The surface of the putative mRNA interferase YoeB that this nanobody covers is formed mainly by an N-terminal strand and the two helices that follow it. It offers exposed backbone along the strand and a patch of hydrophobic side chains, with charged residues around them.

Target sequence: MEIEFHADALSDREYWMKSGNKIIQKKIGELIIAIGKDPFNGIGKPEPLKYQYTGLWSRRINKEHRLIYKVEENLIKIYSMKGHYY

Starting nanobody sequence: QVQLVESGGALVQPGGSLRLSCAASGFTFRFYVARWYRQAPGKEREWVAGILTVFDYPSYEDSVEGRFTISRDDARNTVYLQMNSLKPEDTAVYYCTKSNIRLPGEPSGTYWGQGTQVTVSS

Modelled complex:
């Protein structure tokens, strides 16, 4: 599986680098690796999103933050890694 | 065109150490996953270690965790595998791979090296 970052995911990555929060950085790394191995199963409670976010998937970074991604044929697009959808 | 070249494989005694290098030439990716695989004679290729460079997240196959360390030096465009406490079962050809994490406008690709032989015997 190949992985691509959306511009928002790049901004979030820079935010987390600046923050120095090693726990969140490590968790995001674990999730990205897990998504690449199996985009629909694994750590972080993967679940499909609903309503205006239909077609996207979520995995938990922690209580406050989610990793949001889309699965296409042989490609995974990471849309964000900060914040919580509602 | 991206080329990967592994080096550092050698004959070593049990308990010894080696450092493998995976040098890339050509295009340099901002974000990538690098992996080491190994293949012993008559066995299928198996994953050994990987590093995701978004936040430098390393991961290891259970039998090498604590003994092997994957790292990188982007100034040299090189990924390393430090192998300590080597055992006869670590004997294999070791291969590195690099897969870019694509930014808009970048090409995608997964690149393999030719392999380097590691032999652990008395």
């Amino acid at each position: 599986m190949e992985i691509e970052f959306h511009a928002d995911a790049l901004s979030d990555r820079e935010y987390w680098m600046k923050s120095g929060n090693k726990i969140i950085q490590k968790k995001i790394g674990e999730l990205i690796i897990a998504i690449g191995k199996d985009p629909f199963n694994g750590i972080g409670k993967p679940e499909p999103l609903k309503y205006q976010y239909t077609g996207l998937w979520s995995r938990r970074i922690n209580k406050e933050h989610r990793l949001i991604y889309k699965v296409e044929e042989n490609l995974i697009k990471i849309y964000s890694m900060k914040g919580h959808y509602y | 065109q991206v080329q990967l070249v592994e080096s550092g494989g050698a004959l070593v005694q049990p308990g010894g150490s080696l450092r493998l290098s995976c040098a890339a030439s050509g295009f340099t990716f901002r974000f990538y996953v690098a992996r080491w695989y190994r293949q012993a004679p008559g066995k299928e290729r198996e994953w050994v270690a990987g590093i995701l460079t978004v936040f430098d997240y390393p991961s290891y196959e259970d039998s090498v965790e604590g003994r092997f360390t994957i790292s990188r030096d982007d100034a040299r465009n090189t990924v390393y595998l430090q192998m300590n406490s080597l055992k006869p079962e670590d004997t294999a050809v070791y291969y590195c791979t690099k897969s870019n994490i694509r930014l808009p406008g970048e090409p995608s690709g997964t690149y393999w090296g030719q392999g380097t032989q590691v032999t652990v015997s008395s």

Residues are numbered sequentially along each chain, not by an antibody convention. All structures and effects on binding described here are computed, and none is an experimental observation.

In the starting model, the binder's CDR2 lies across the helices through Leu52, Val54, Phe55 and Tyr57, while Phe31 of CDR1 meets the target's Phe5, Leu10 and Arg13. CDR3 runs along the strand, where the backbone of binder Arg102 hydrogen-bonds to that of target Ile3 and Phe5. Each variant is made from, and compared with, the best design so far, called the baseline.

The F29Y variant ranks better than the starting design. Neither phenylalanine nor tyrosine at this CDR1 position keeps up any contact with the target, so the contacts do not explain the benefit of the added hydroxyl. F29Y is carried into the baseline.

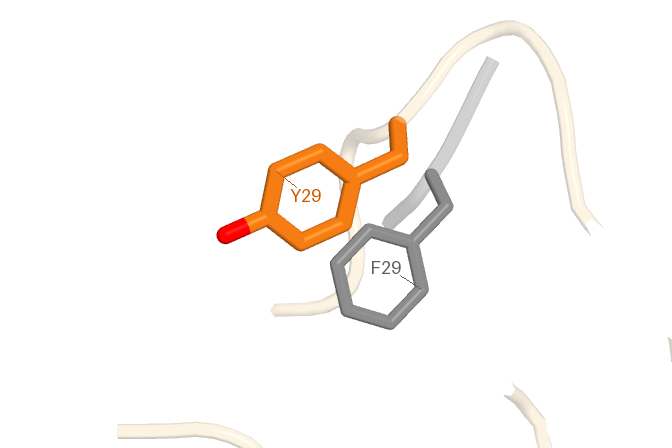
F29Y, with no target residue near enough to draw; close-ups show the old side chain in gray, the new one in orange and target residues in blue. In every panel, a dashed line is a polar contact in that particular model; the discussion ignores those that don't recur across predictions.

At the next CDR1 position, R30K is disfavored by the calculation. The binder's Arg30 forms a salt bridge with target Glu14, despite lying near the like charge of target Arg13. Lysine keeps the charge but makes no lasting contact, which suggests that the reach and shape of the guanidinium group matter. Elsewhere, binder Leu103 leaves target Phe5, while binder Trp47 and Val54 gain packing against target Lys37 and Arg13, respectively.

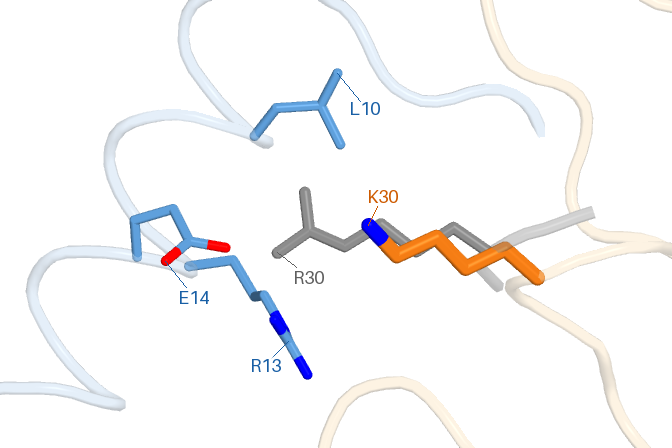
R30K beside the target's Leu10, Arg13 and Glu14.

Y57L, in CDR2, lowers predicted affinity. The tyrosine lies along the target's second helix, over Lys26, Gly29, Glu30 and Ile33, whereas leucine reaches only Lys26 and Gly29. A glycine leaves a shallow hollow on a helix face, and a flat ring probably covers it better than a branched side chain.

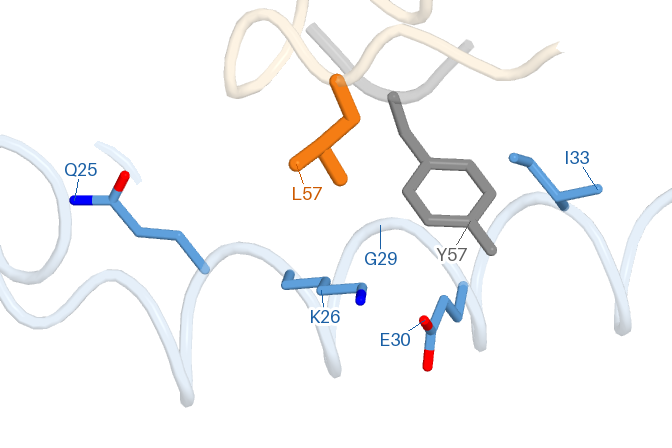
Y57L with target Gln25, Lys26, Gly29, Glu30 and Ile33.

V54L, also in CDR2, ranks far worse. The binder's Val54 rests against target Phe5, and its backbone hydrogen-bonds to target Arg13. With leucine, no reliable complex is predicted. A plausible reading is that the longer side chain cannot fit where the loop approaches the target so closely.

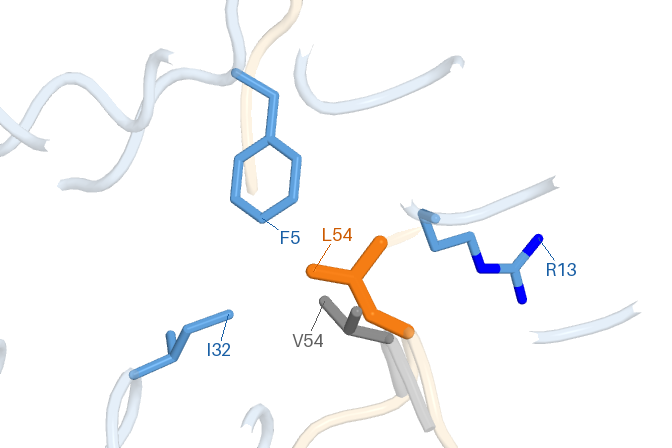
V54L among target Phe5, Arg13 and Ile32.

With V54A, the nanobody is expected to be a far stronger binder. Alanine retains both the contact with target Phe5 and the backbone hydrogen bond to target Arg13. The neighboring binder Phe55 gives up target Trp16 and gains Gly29 and Ile32. In CDR3, Pro104 comes against target Ala7, and Arg102 loses a salt bridge to target Glu2. Taken with the leucine result, this suggests a tight site where a smaller residue lets CDR2 settle more closely. The baseline becomes F29Y+V54A.

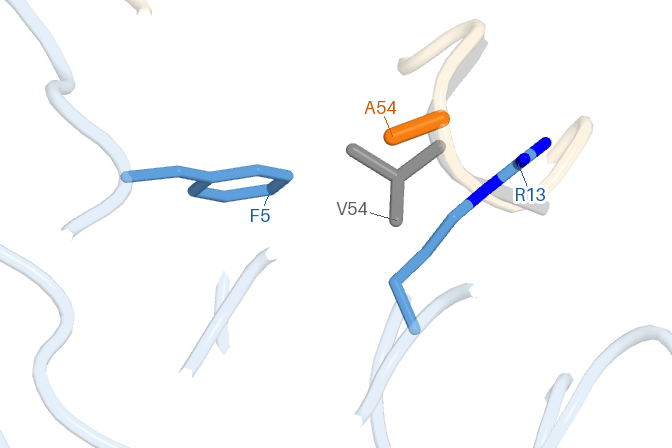
V54A next to target Phe5 and Arg13.

The calculation strongly disfavors F31Q. In the current baseline, this CDR1 phenylalanine lies against target Arg13, which glutamine only grazes. An aromatic face is a good partner for arginine, and its removal appears to unsettle the surroundings: binder Arg30 loses its salt bridge to target Glu14, and binder Leu103 parts from target Phe5. New CDR3 contacts with the target's Glu4, His6 and Leu75 do not make up the difference.

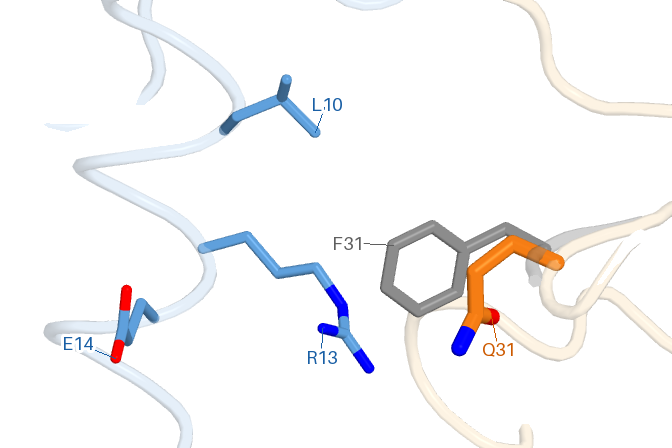
F31Q with the target's Leu10, Arg13 and Glu14.

Predicted affinity is far lower with F55Y. The binder's Phe55 sits between the helices, surrounded by target Arg13, Met17, Gln25, Ile28, Gly29, Ile32 and Met81. The tyrosine variant cannot be placed on the target with confidence. Its hydroxyl would probably be crowded in this largely nonpolar pocket, or buried without a hydrogen-bonding partner.

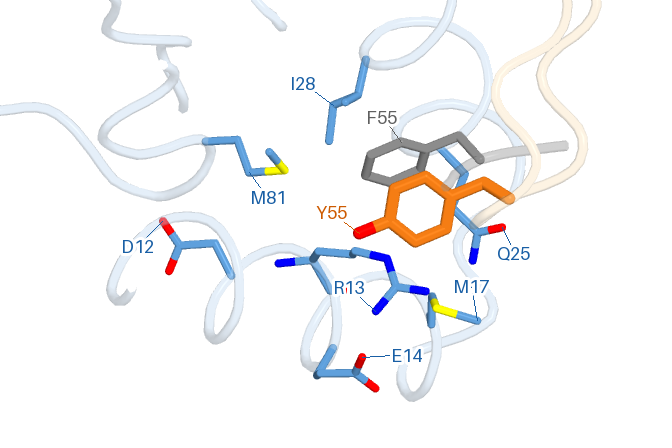
F55Y among target residues including Arg13, Met17, Gln25, Ile28 and Met81.

Y57N ranks far worse than the baseline. Asparagine hydrogen-bonds to the backbone of target Lys26 and still touches Gly29 and Ile33, but it lacks the tyrosine's packing against Lys26 and Glu30. The new polar bond seems a poor exchange for broad coverage of the helix.

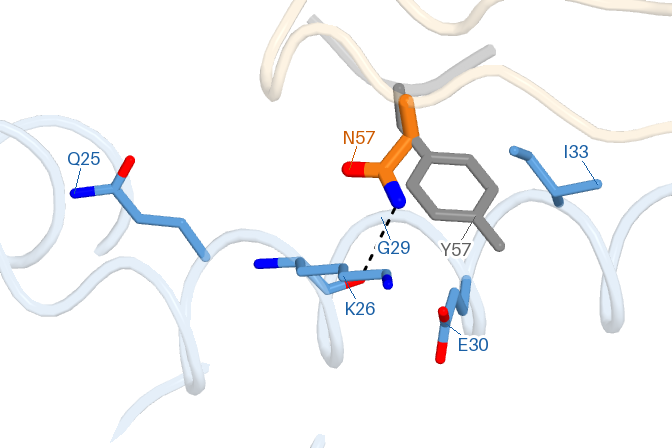
Y57N alongside target Gln25, Lys26, Gly29, Glu30 and Ile33.

The R30Y variant is expected to be a weaker binder. The salt bridge to target Glu14 disappears, and the ring finds no stable partner in its place. The binder's Leu103 and Pro104 also lose their contacts with target Phe5 and Ala7, respectively, so the cost may extend beyond CDR1.

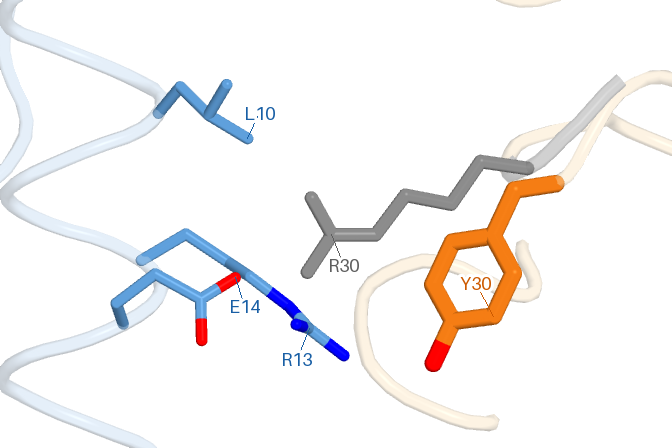
R30Y near target Leu10, Arg13 and Glu14.

Y57L, now made on the baseline containing Ala54, ranks far worse. Leucine this time touches target Gly29, Glu30 and Ile33 but misses Lys26. Binder Phe31 gains target Phe5, while binder Pro104 loses target Ala7. In both backgrounds leucine covers only part of what tyrosine spans, although the contacts do not show why the penalty is larger here.

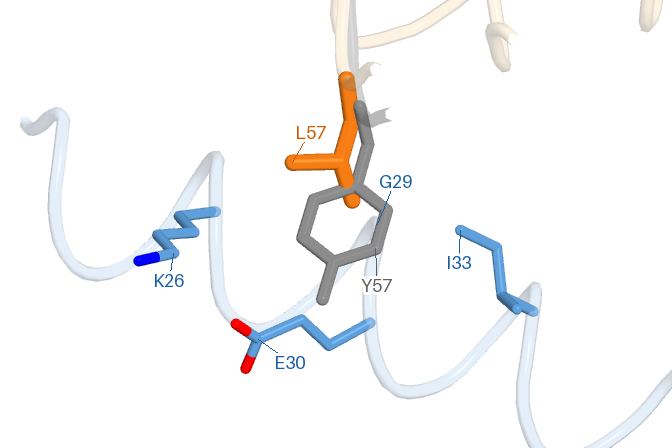
Y57L with target Lys26, Gly29, Glu30 and Ile33.

R30L gives lower predicted affinity. Leucine cannot pair with target Glu14 and makes no persistent contact of its own, while the other contacts are unchanged. Lysine, tyrosine and leucine all forfeit the same salt bridge, making its loss the likeliest common cause.

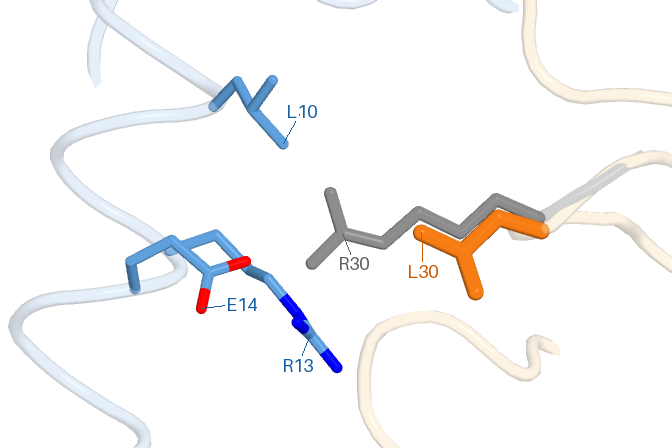
R30L beside target Leu10, Arg13 and Glu14.

F31K is heavily disfavored by the calculation, and no dependable binding geometry emerges. The change replaces the ring that lies against target Arg13 with a positive charge. Repulsion may contribute, but neutral glutamine also fares badly, which points to the missing aromatic surface as the shared problem.

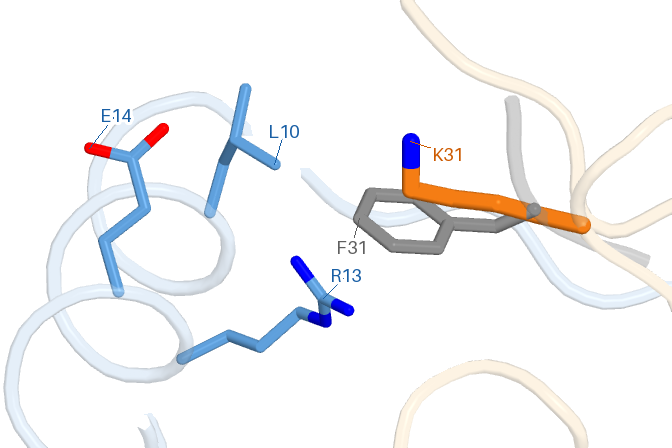
F31K near the target's Leu10, Arg13 and Glu14.

In CDR3, I101Y is expected to give a far weaker binder. The isoleucine fits against Ile3 and Phe5 of the target strand, immediately beside the backbone pairing made by binder Arg102. The tyrosine variant yields no trustworthy model of the complex, perhaps because the bulky ring holds the two backbones apart.

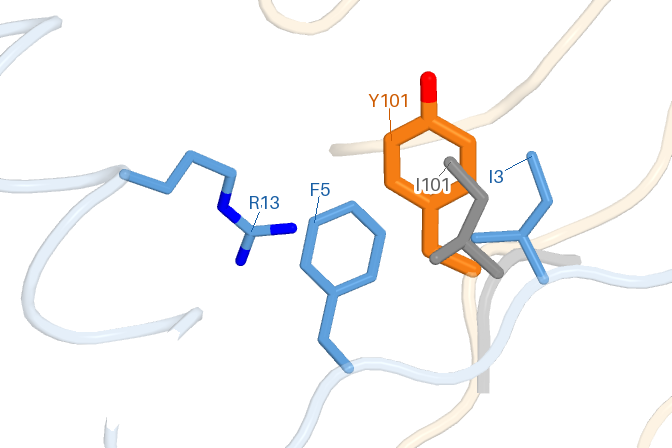
I101Y with target Ile3, Phe5 and Arg13.

S108A leaves predicted affinity about the same. This CDR3 serine hydrogen-bonds to target Glu2, whereas alanine makes only glancing contact with it. The bond seems to be worth little, as is common where water can substitute for a polar partner. The baseline keeps serine.

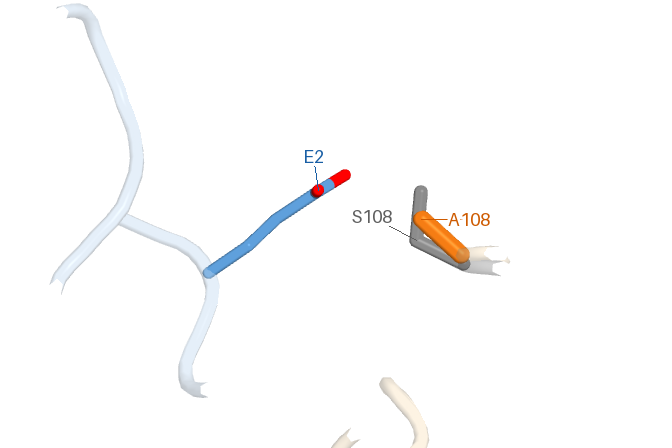
S108A next to target Glu2.

L103G ranks far worse. The binder's Leu103 leans on target Phe5, and with glycine in its place the predicted arrangement of the two proteins becomes uncertain. Glycine both removes a hydrophobic contact and adds flexibility beside the paired segment of CDR3, and either effect could be responsible.

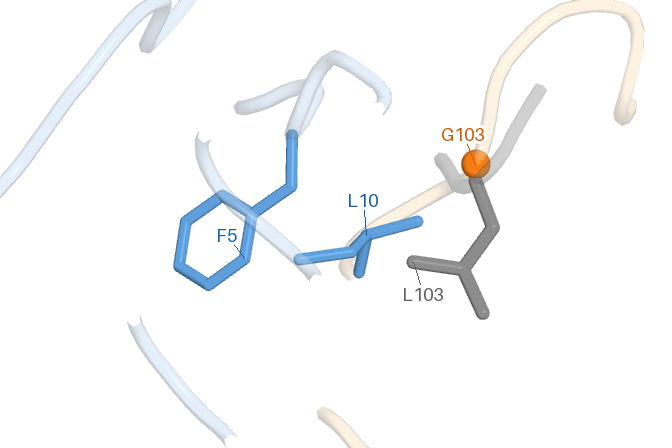
L103G with the target's Phe5 and Leu10.

The calculation is essentially indifferent to V33T in CDR1. Valine and threonine are similar in shape, and each only brushes target Ile3, so the added polarity probably has little to disturb. The change is not carried forward.

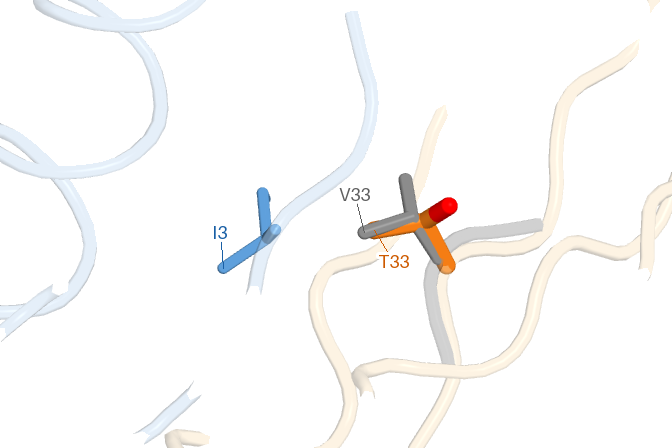
V33T near target Ile3.

Predicted affinity falls with P104L. The CDR3 proline sits against target Ala7, while leucine loses that contact and scarcely reaches target Phe5. Proline may also help by restraining the loop, something a larger hydrophobic side chain would not replace.

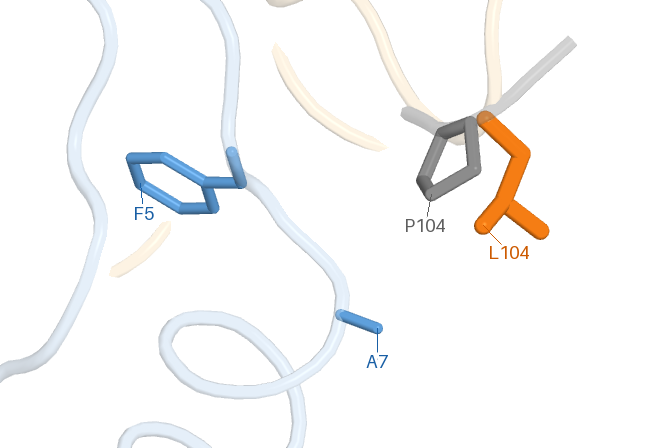
P104L beside target Phe5 and Ala7.

The best design overall is F29Y+V54A, which ranks far better than the starting nanobody and has a confidently predicted interface.

Final nanobody sequence: QVQLVESGGALVQPGGSLRLSCAASGFTYRFYVARWYRQAPGKEREWVAGILTAFDYPSYEDSVEGRFTISRDDARNTVYLQMNSLKPEDTAVYYCTKSNIRLPGEPSGTYWGQGTQVTVSS

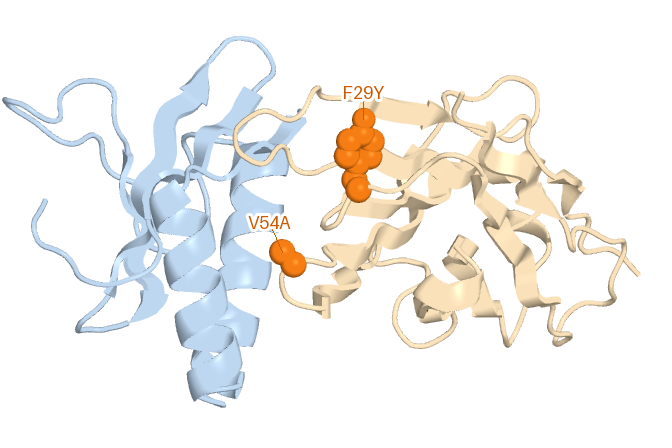
The whole final complex, with the target in pale blue, the binder in pale orange and the side chains of F29Y+V54A as orange spheres.

Against this face of YoeB, the predictions favor a binder whose CDR2 fits closely to the helices. Position 54 is best as a small alanine beside target Phe5, with its backbone bonded to target Arg13. Position 55 favors phenylalanine in the pocket between the helices, and position 57 a broad tyrosine ring over target Gly29. In CDR1, the preferred residues are an aromatic Phe31 against target Arg13 and an Arg30 that reaches target Glu14. Tyrosine is favored over phenylalanine at binder position 29, for reasons the contacts leave open.

Along the target strand, the predictions favor Ile101 and Leu103 as hydrophobic flanks for the backbone pairing of binder Arg102, followed by Pro104 against target Ala7. Arg102 also forms a salt bridge with target Glu4, and the binder's Leu52 and framework Trp47 contact the second helix, but no variant tests these residues. Binder positions 33 and 108 tolerate the conservative changes tried. The changes to avoid are added bulk at binder positions 54, 55 and 101, even a single hydroxyl at 55, loss of the rings at 31 and 57, and removal of the side chain at 103. Replacing Arg30 or Pro104 carries a smaller but clear predicted cost.